A binder for this site on the DUF2325 domain-containing protein has a mixed surface to match. A helix presents greasy side chains with charged ones close beside them, and a strand and loops lie alongside. The chemical problem is to cover the hydrocarbon without stranding the polar groups around it.

Target sequence: MNVLLLGRKGVVVEEARRRLGLSGVRLYGGSNIDDVRRVFDEAPIDHVVMGAGIDLPARLEIVREIFLRSDTTTVHLKDVASGPEGFLPFVRSVLAGLRGQALDALGASR

Starting minibinder, 75 residues: MSERRRRLAEEVRELVREARRRGLSDEEQLQKLIRILRRYGVYFVPGNPDPEAARRSRDILKFVLDILLEEMRAQ

The predicted pose of the binder on its target:
């Protein structure tokens, strides 16, 4: 599973990977539409999670670019109310939801 | 284009024009957009992690994004 994380100052992928602690997920990072274009050229991206620190017009341009490139990629915008500290918890929630079809079988063991 | 989509397009354009006139912040604009989308049953709510809901809303959201971006570019 390939997931792109977008934040205003970019995303430190190694730190995010360590803190999320999820196996079977490849994380990509970026901050702008050029990064999105580059990442989508390198790998098929299943899910994109965007922080609220990116300006609204830029966020919307990114979503539109993703929709032009892929019919299957999902895009998730973090809300402002959860603040900057809510980004990785939100990413974790998105990734847990993606496992949701098997979550009942796995979630009870952990 | 359905009458429902025509109405949605009008509301979205008016939101962008209002934001310009009043100098609304990005957060205020997004919240107002979410309220509009909710009235049309469109599942695009920041903070909701459900990917299946995101897929179901893709087509109407793409329609809305086209309108928003066109209006933001118009001076």
């Amino acid at each position: 599973m390939n997931v792109l994380l977008l934040g205003r100052k970019g995303v430190v992928v190694e730190e995010a990977r360590r803190r999320l602690g999820l196996s079977g997920v490849r994380l990509y990072g970026g901050s702008n539409i050029d990064d999105v274009r580059r990442v989508f050229d390198e790998a098929p991206i299943d899910h994109v999670v965007m922080g609220a620190g990116i300006d609204l017009p830029a966020r919307l341009e990114i979503v539109r670019e993703i929709f032009l490139r892929s019919d299957t990629t999902t895009v998730h915008l973090k809300d402002v109310a959860s603040g900057p500290e809510g980004f990785l918890p939100f990413v974790r929630s998105v990734l847990a939801g993606l496992r949701g079809q098997a979550l009942d079988a796995l979630g009870a063991s952990r | 284009m359905s009458e429902r989509r025509r109405r949605l397009a009008e509301e979205v354009r008016e939101l962008v024009r209002e934001a310009r006139r009043r100098g609304l912040s990005d957060e205020e604009q997004l919240q107002k957009l979410i309220r509009i989308l909710r009235r049309y049953g469109v599942y695009f709510v920041p903070g909701n992690p459900d990917p299946e809901a995101a897929r179901r809303s893709r087509d109407i959201l793409k329609f809305v994004l086209d309108i928003l971006l066109e209006e933001m570019r118009a001076q």

The structures and binding effects described here are computed predictions, not experimental findings.

At the outset, the binder's third helix lays Leu61, Leu65, Leu68 and Leu69 along the target helix bearing Leu60, Val63 and Phe67. Its second helix meets target Leu56, and its loop residue Phe44 touches target Leu77. Each step edits the reference, the best design so far, and is judged against it.

## Step 1: Pro51 and Arg58

After p.Pro51Tyr + p.Arg58His, predicted affinity is essentially unchanged. At the start of the third helix, Pro51 touches target Gly97 and Leu98, whereas tyrosine reaches Thr74, Leu98 and Gln101. His58 keeps arginine's contact with target Phe67 and Asp71 and its hydrogen bond to the Ser70 backbone, but loses the Asp71 salt bridge and the bond to the Phe67 backbone. The edits may be individually neutral or may offset each other, and neither is kept.

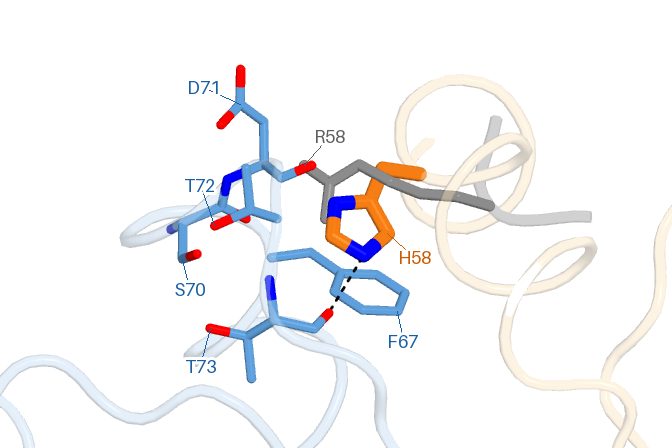
The site of p.Arg58His, with the old side chain in gray, the new one in orange, and target residues including Phe67, Ser70 and Asp71 in blue. These views use one predicted model apiece and draw its polar contacts as dashes; the text goes by what most predictions agree on, which may be fewer bonds.

## Step 2: Leu30 and Leu65

In the model, p.Leu30Ile + p.Leu65Met appears to compromise binding. Binder Leu30 rests against target Leu56, while Leu65 covers target Leu60, Val63 and Phe67. The variant cannot be placed reliably, so its contacts are unknown. Both replacements remain hydrophobic, suggesting that shape matters at one or both positions.

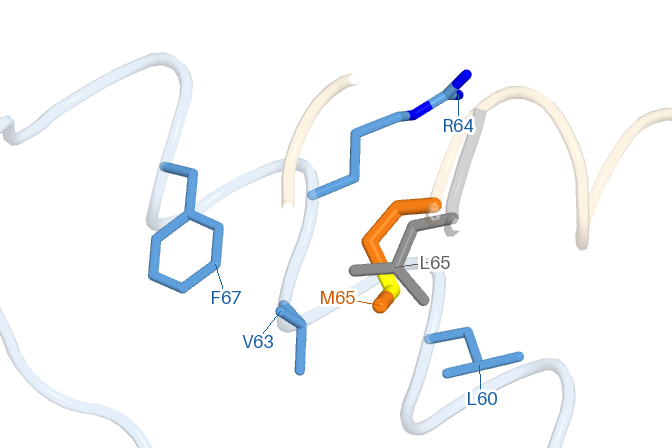
The edit p.Leu65Met beside target Leu60, Val63, Arg64 and Phe67.

## Step 3: Asp26

For p.Asp26Asn, the prediction is likely worse binding. Asp26, in the binder's second helix, touches target Leu56 and hydrogen-bonds to its backbone. Asparagine has nearly the same shape but no charge, and it yields no dependable complex. A carboxylate may be the better partner here, where a target helix begins and backbone NH groups tend to be exposed.

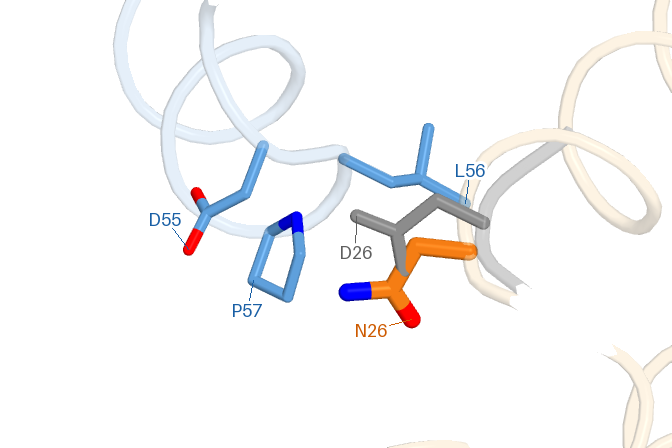
The edit p.Asp26Asn near target Asp55, Leu56 and Pro57.

## Step 4: Val45

Compared with the reference, p.Val45Pro produces tighter predicted binding. Val45, in the binder's loop, has no consistent target contact, but proline lies against Val75 on the target strand. The binder also shifts, and its Phe44 gains contact with target Leu60. Proline restricts the backbone and may hold the loop in a shape that suits this surface. The variant becomes the reference.

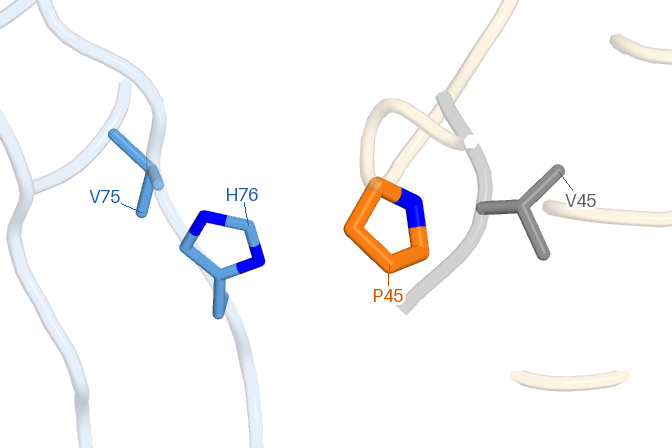
The edit p.Val45Pro beside target Val75 and His76, with the old binder superimposed on the new pose.

## Step 5: Leu69

The design carrying p.Leu69Met is predicted to underperform the reference. Binder Leu69 nestles among target Pro57, Leu60, Glu61 and Arg64, and with methionine the binding geometry is uncertain. A compact, branched side chain plausibly fills this space better than a longer, flexible one.

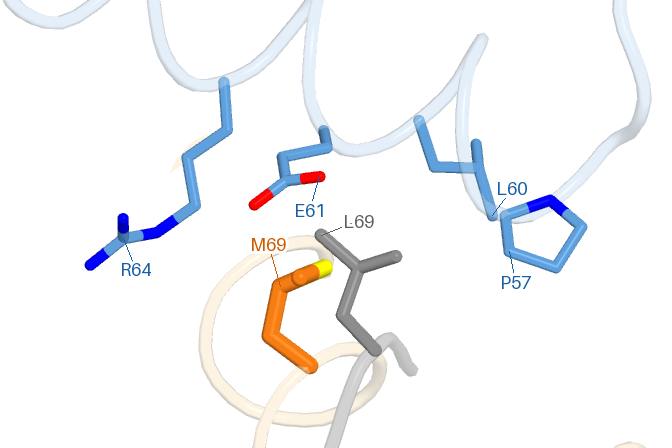
The edit p.Leu69Met among target Pro57, Leu60, Glu61 and Arg64.

## Step 6: Gln29

The edit p.Gln29Asp probably makes a far worse binder, according to the calculation. Gln29, in the second helix, leans on target Leu56, and the variant finds no settled position. Aspartate offers less hydrocarbon and would bring a charge up to the leucine, either of which could account for the loss.

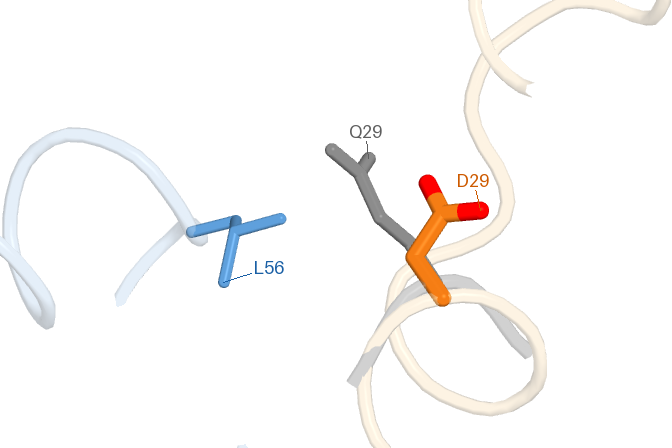
The edit p.Gln29Asp next to target Leu56.

## Step 7: Arg58 and Asp66

Predicted affinity falls after p.Arg58Ile + p.Asp66Glu. In the current reference, binder Arg58 touches target Phe67 and Asp71 and hydrogen-bonds to the backbone of Asp71 and Thr73. Binder Asp66 forms a salt bridge with target Arg64. Isoleucine has no side-chain hydrogen-bond donor, and glutamate carries the acid farther out. With no trustworthy structure for the pair, the cost cannot be assigned to either edit.

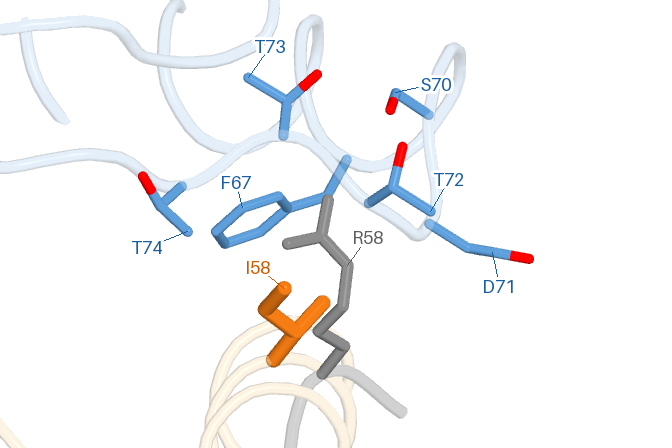
The edit p.Arg58Ile near target Phe67, Asp71 and Thr73.

## Step 8: Arg58

By the model's estimate, p.Arg58Lys appears neutral. Lysine preserves the contact with target Phe67 and Asp71. It trades arginine's backbone hydrogen bonds for a bond to the Phe67 backbone and a salt bridge with Asp71, while binder Met72 picks up target Leu60. One long cation seems able to stand in for the other, and the reference keeps arginine.

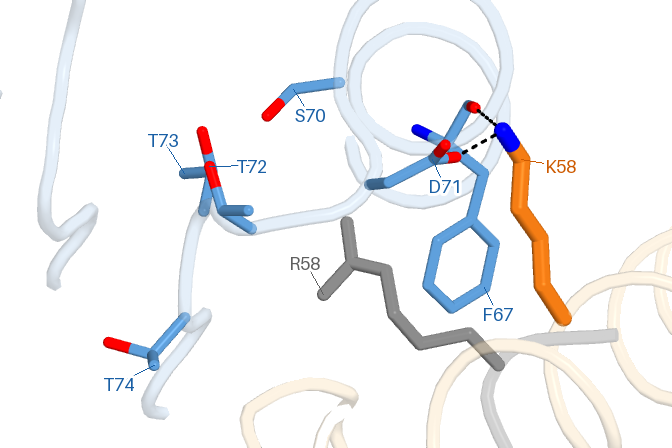
The edit p.Arg58Lys near target Phe67, Asp71 and Thr73.

## Step 9: Asp26 and Glu27

The forecast for p.Asp26Lys + p.Glu27Arg is much worse binding. In the reference, binder Asp26 holds target Leu56 and also forms a salt bridge with Arg59, while binder Glu27 sits near the like-charged target Asp79. No reliable complex emerges for the variant. Arginine might relieve the repulsion at position 27, but lysine at 26 would face a positive charge. That explanation agrees with step 3, although the paired edits cannot establish it.

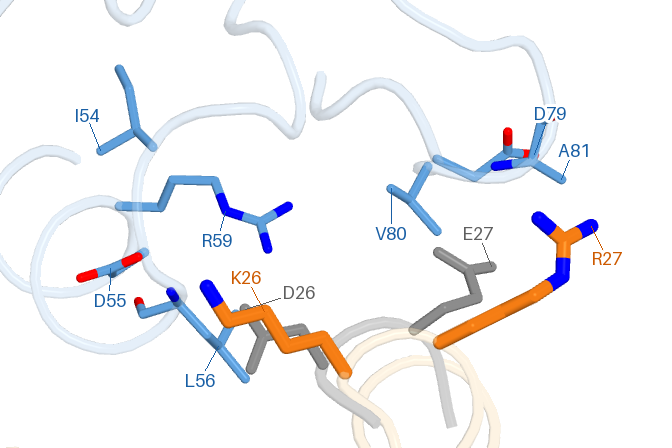
The edits p.Asp26Lys + p.Glu27Arg near target Leu56, Arg59 and Asp79, with the variant superimposed on the earlier design's pose.

## Step 10: Arg58

Set against the reference, p.Arg58Ser gives roughly equivalent predicted binding. The binder adopts a different pose, in which serine touches target Thr74 and hydrogen-bonds to the Val75 backbone, replacing arginine's contacts with Phe67, Asp71 and Thr73. A positive charge therefore seems dispensable when another arrangement is available. The edit is not carried forward.

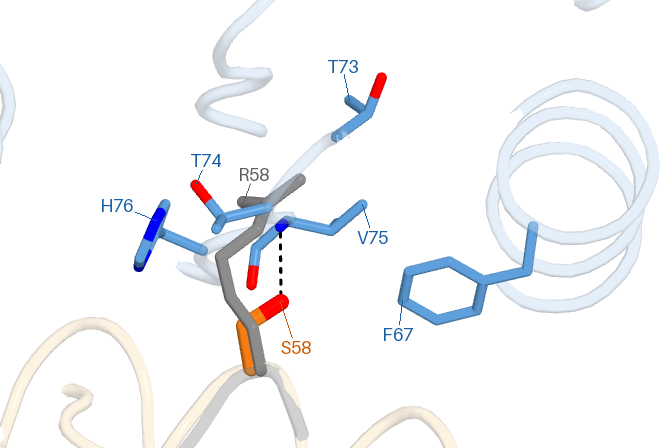
The edit p.Arg58Ser near target Phe67, Thr74 and Val75, with the old binder superimposed on the new pose.

## Step 11: Gln29 and Leu61

With p.Gln29Phe + p.Leu61Gly, the design is predicted to fall far short of the reference. Binder Gln29 ordinarily meets target Leu56, and binder Leu61 meets Phe67. The variant's placement is unresolved. A phenyl ring may crowd the first site, while glycine removes the side chain at the second and tends to destabilize helices. Either or both could be responsible.

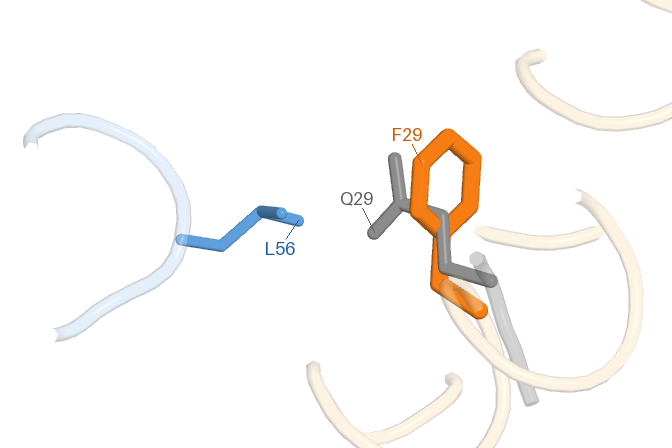
The edit p.Gln29Phe next to target Leu56.

## Step 12: Arg73

The calculation marks p.Arg73Pro as probably a worse binder. Arg73, near the end of the third helix, forms a salt bridge with target Glu61. Proline cannot make that pair and lacks the backbone NH that a helix uses. Both losses may matter, but the modelled complex is too uncertain to distinguish them.

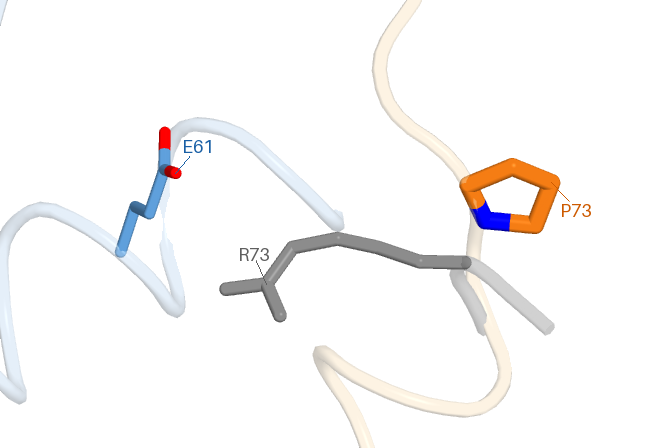
The edit p.Arg73Pro opposite target Glu61.

## Step 13: Arg58

After p.Arg58His alone, predicted affinity is reduced. The variant has no well-defined pose, and histidine may be too short to reproduce arginine's bonds to the backbone of target Asp71 and Thr73. Yet the smaller serine is tolerated, as is histidine in step 1, with Tyr51 and Val45 present. The outcome seems to depend on context, and the contacts do not fully explain it.

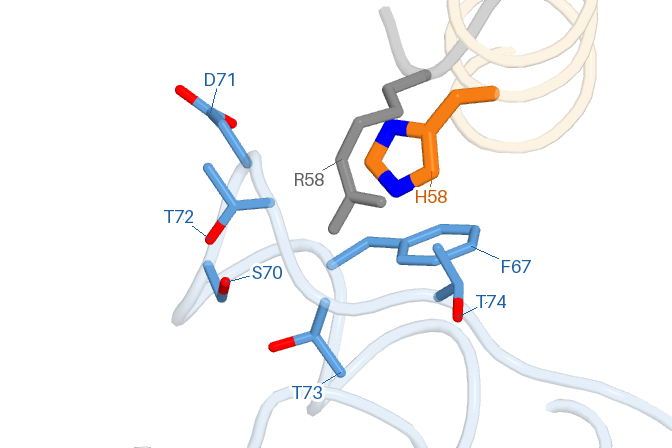
The edit p.Arg58His near target Phe67, Asp71 and Thr73.

## Step 14: Leu65

In the prediction, p.Leu65Ala appears to compromise binding severely. Binder Leu65 now sits against target Leu60, Val63 and Arg64, in the middle of the helical interface, and the alanine variant cannot be positioned with confidence. Alanine suits helices well, so the likelier cause is the gap left when a methyl group replaces leucine's side chain.

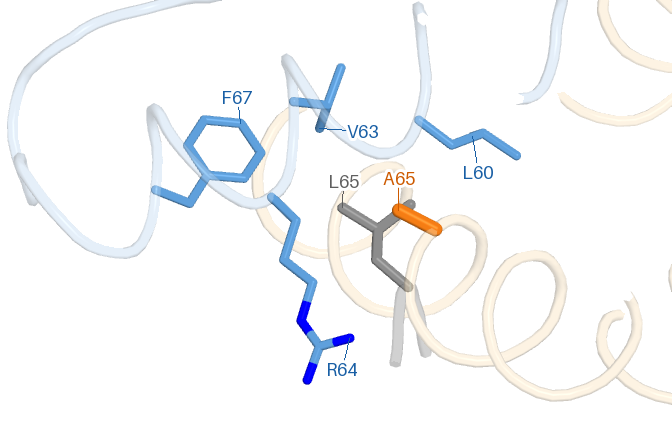
The edit p.Leu65Ala beside target Leu60, Val63, Arg64 and Phe67.

## Step 15: Lys62

For p.Lys62Ile, the computed outlook is likely better binding. Lys62, in the third helix, touches target Phe67, hydrogen-bonds to its backbone and forms a salt bridge with Asp71. Isoleucine gives up the polar interactions, keeps Phe67 and adds target Leu68. Covering these hydrophobic side chains is apparently worth more than the ion pair, perhaps because water competes for exposed charges. This design becomes the reference.

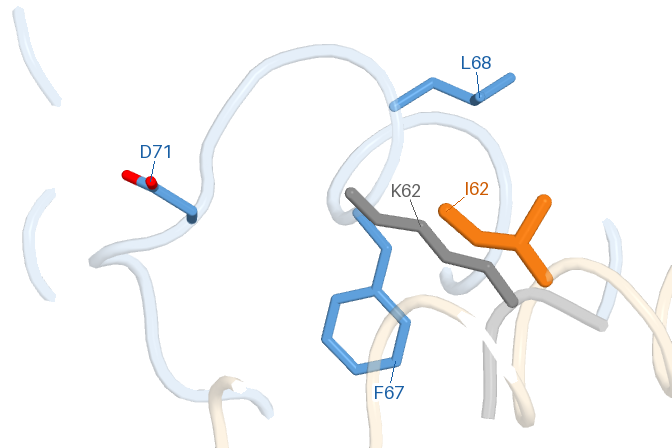
The edit p.Lys62Ile beside target Phe67, Leu68 and Asp71.

## Step 16: Arg20 and Pro46

Relative to the reference, p.Arg20Ala + p.Pro46Val produces much tighter predicted binding. Position 20, in the first helix, has no steady target contact before or after. In the loop, Pro46 has none either, and valine only grazes target Leu77 and Asp79. The notable changes are elsewhere: binder Pro45 and Gly47 form backbone-to-backbone hydrogen bonds with target Leu77, and binder Met72 meets target Leu60.

Valine favors an extended backbone and may let the loop align with the target strand. Neither edit is tested alone, however, so the gain belongs to the pair. Both pass into the new reference.

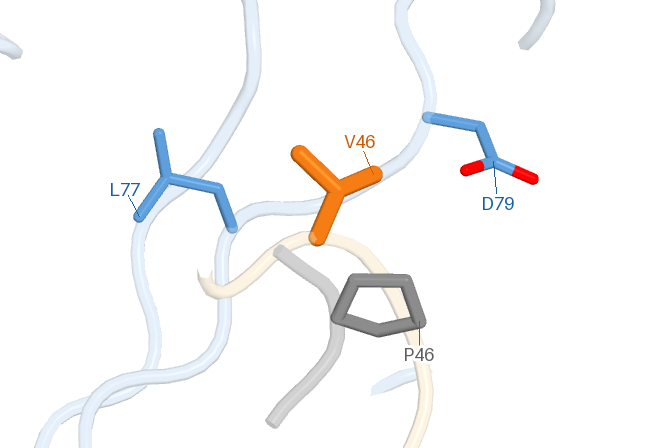
The edit p.Pro46Val near target Leu77 and Asp79.

## Step 17: Leu65

The design with p.Leu65Tyr is predicted to underperform the reference by a wide margin. Tyrosine retains leucine's contacts with target Leu60, Val63 and Arg64 and adds Phe67, but binder Leu68 loses touch with target Leu60. The bulky ring may prop the helices apart or place its hydroxyl in greasy surroundings. Together with the alanine result, this suggests a site closely fitted to leucine.

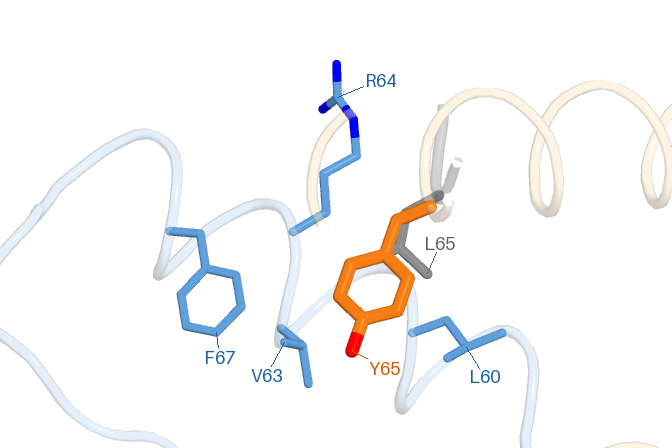
The edit p.Leu65Tyr beside target Leu60, Val63, Arg64 and Phe67.

## Step 18: Pro49

As modelled, p.Pro49Gly is probably a neutral change. Pro49, in the binder's loop, touches target His76, whereas glycine makes no lasting contact. Binder Arg55 gains target Thr72, and binder Met72 loses target Leu60. These exchanges may balance, or the proline contact may contribute little. The reference retains Pro49.

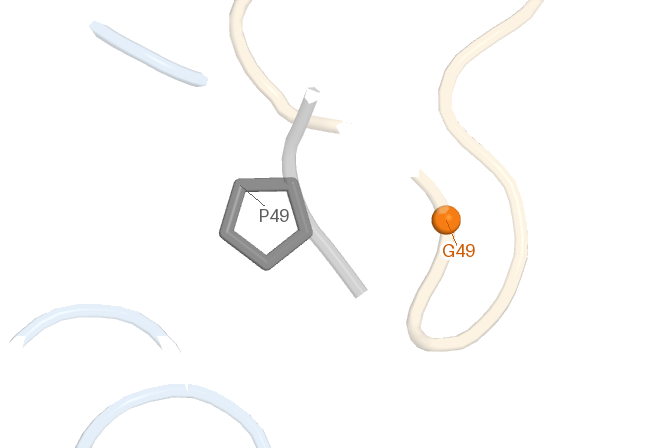
The site of p.Pro49Gly, with the old binder superimposed on the new pose and no target residue close enough to be drawn.

## What the site asks of a binder

The best design is the one from step 16, carrying p.Arg20Ala + p.Val45Pro + p.Pro46Val + p.Lys62Ile. It is predicted to bind far better than the starting design, with a confidently modelled interface.

Final sequence: MSERRRRLAEEVRELVREAARRGLSDEEQLQKLIRILRRYGVYFPVGNPDPEAARRSRDILIFVLDILLEEMRAQ

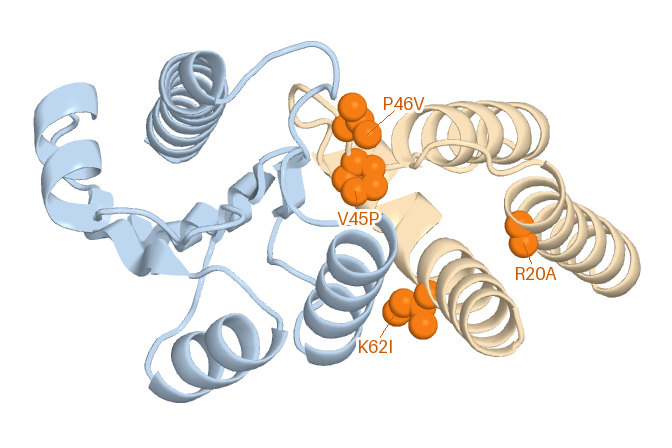
The whole final complex, with the target in pale blue, the binder in pale orange and the side chains that differ from the start as orange spheres.

The predictions favor a closely fitted aliphatic face on the binder's third helix: leucine at 65 and 69 over the patch around target Leu60, and isoleucine at 62 against target Phe67 and Leu68. Binder Leu61, Leu68 and Met72 complete that face. They also favor a Pro45, Val46, Gly47 loop whose backbone pairs with target Leu77, with binder Phe44 spanning target Leu60 and Leu77.

Around this core, the favored design surrounds target Leu56 with Asp26, Gln29 and Leu30, and pairs binder Asp66 with target Arg64 and binder Arg73 with target Glu61. Position 58 accepts arginine, lysine or, in another pose, serine, while position 49 tolerates glycine.

The predictions argue against shrinking Leu65 or making it aromatic, methionine at 69, removing the charge at 26, aspartate at 29, histidine alone at 58, and proline at 73. At this site, how a side chain fits appears to matter more than how many neighbors it touches.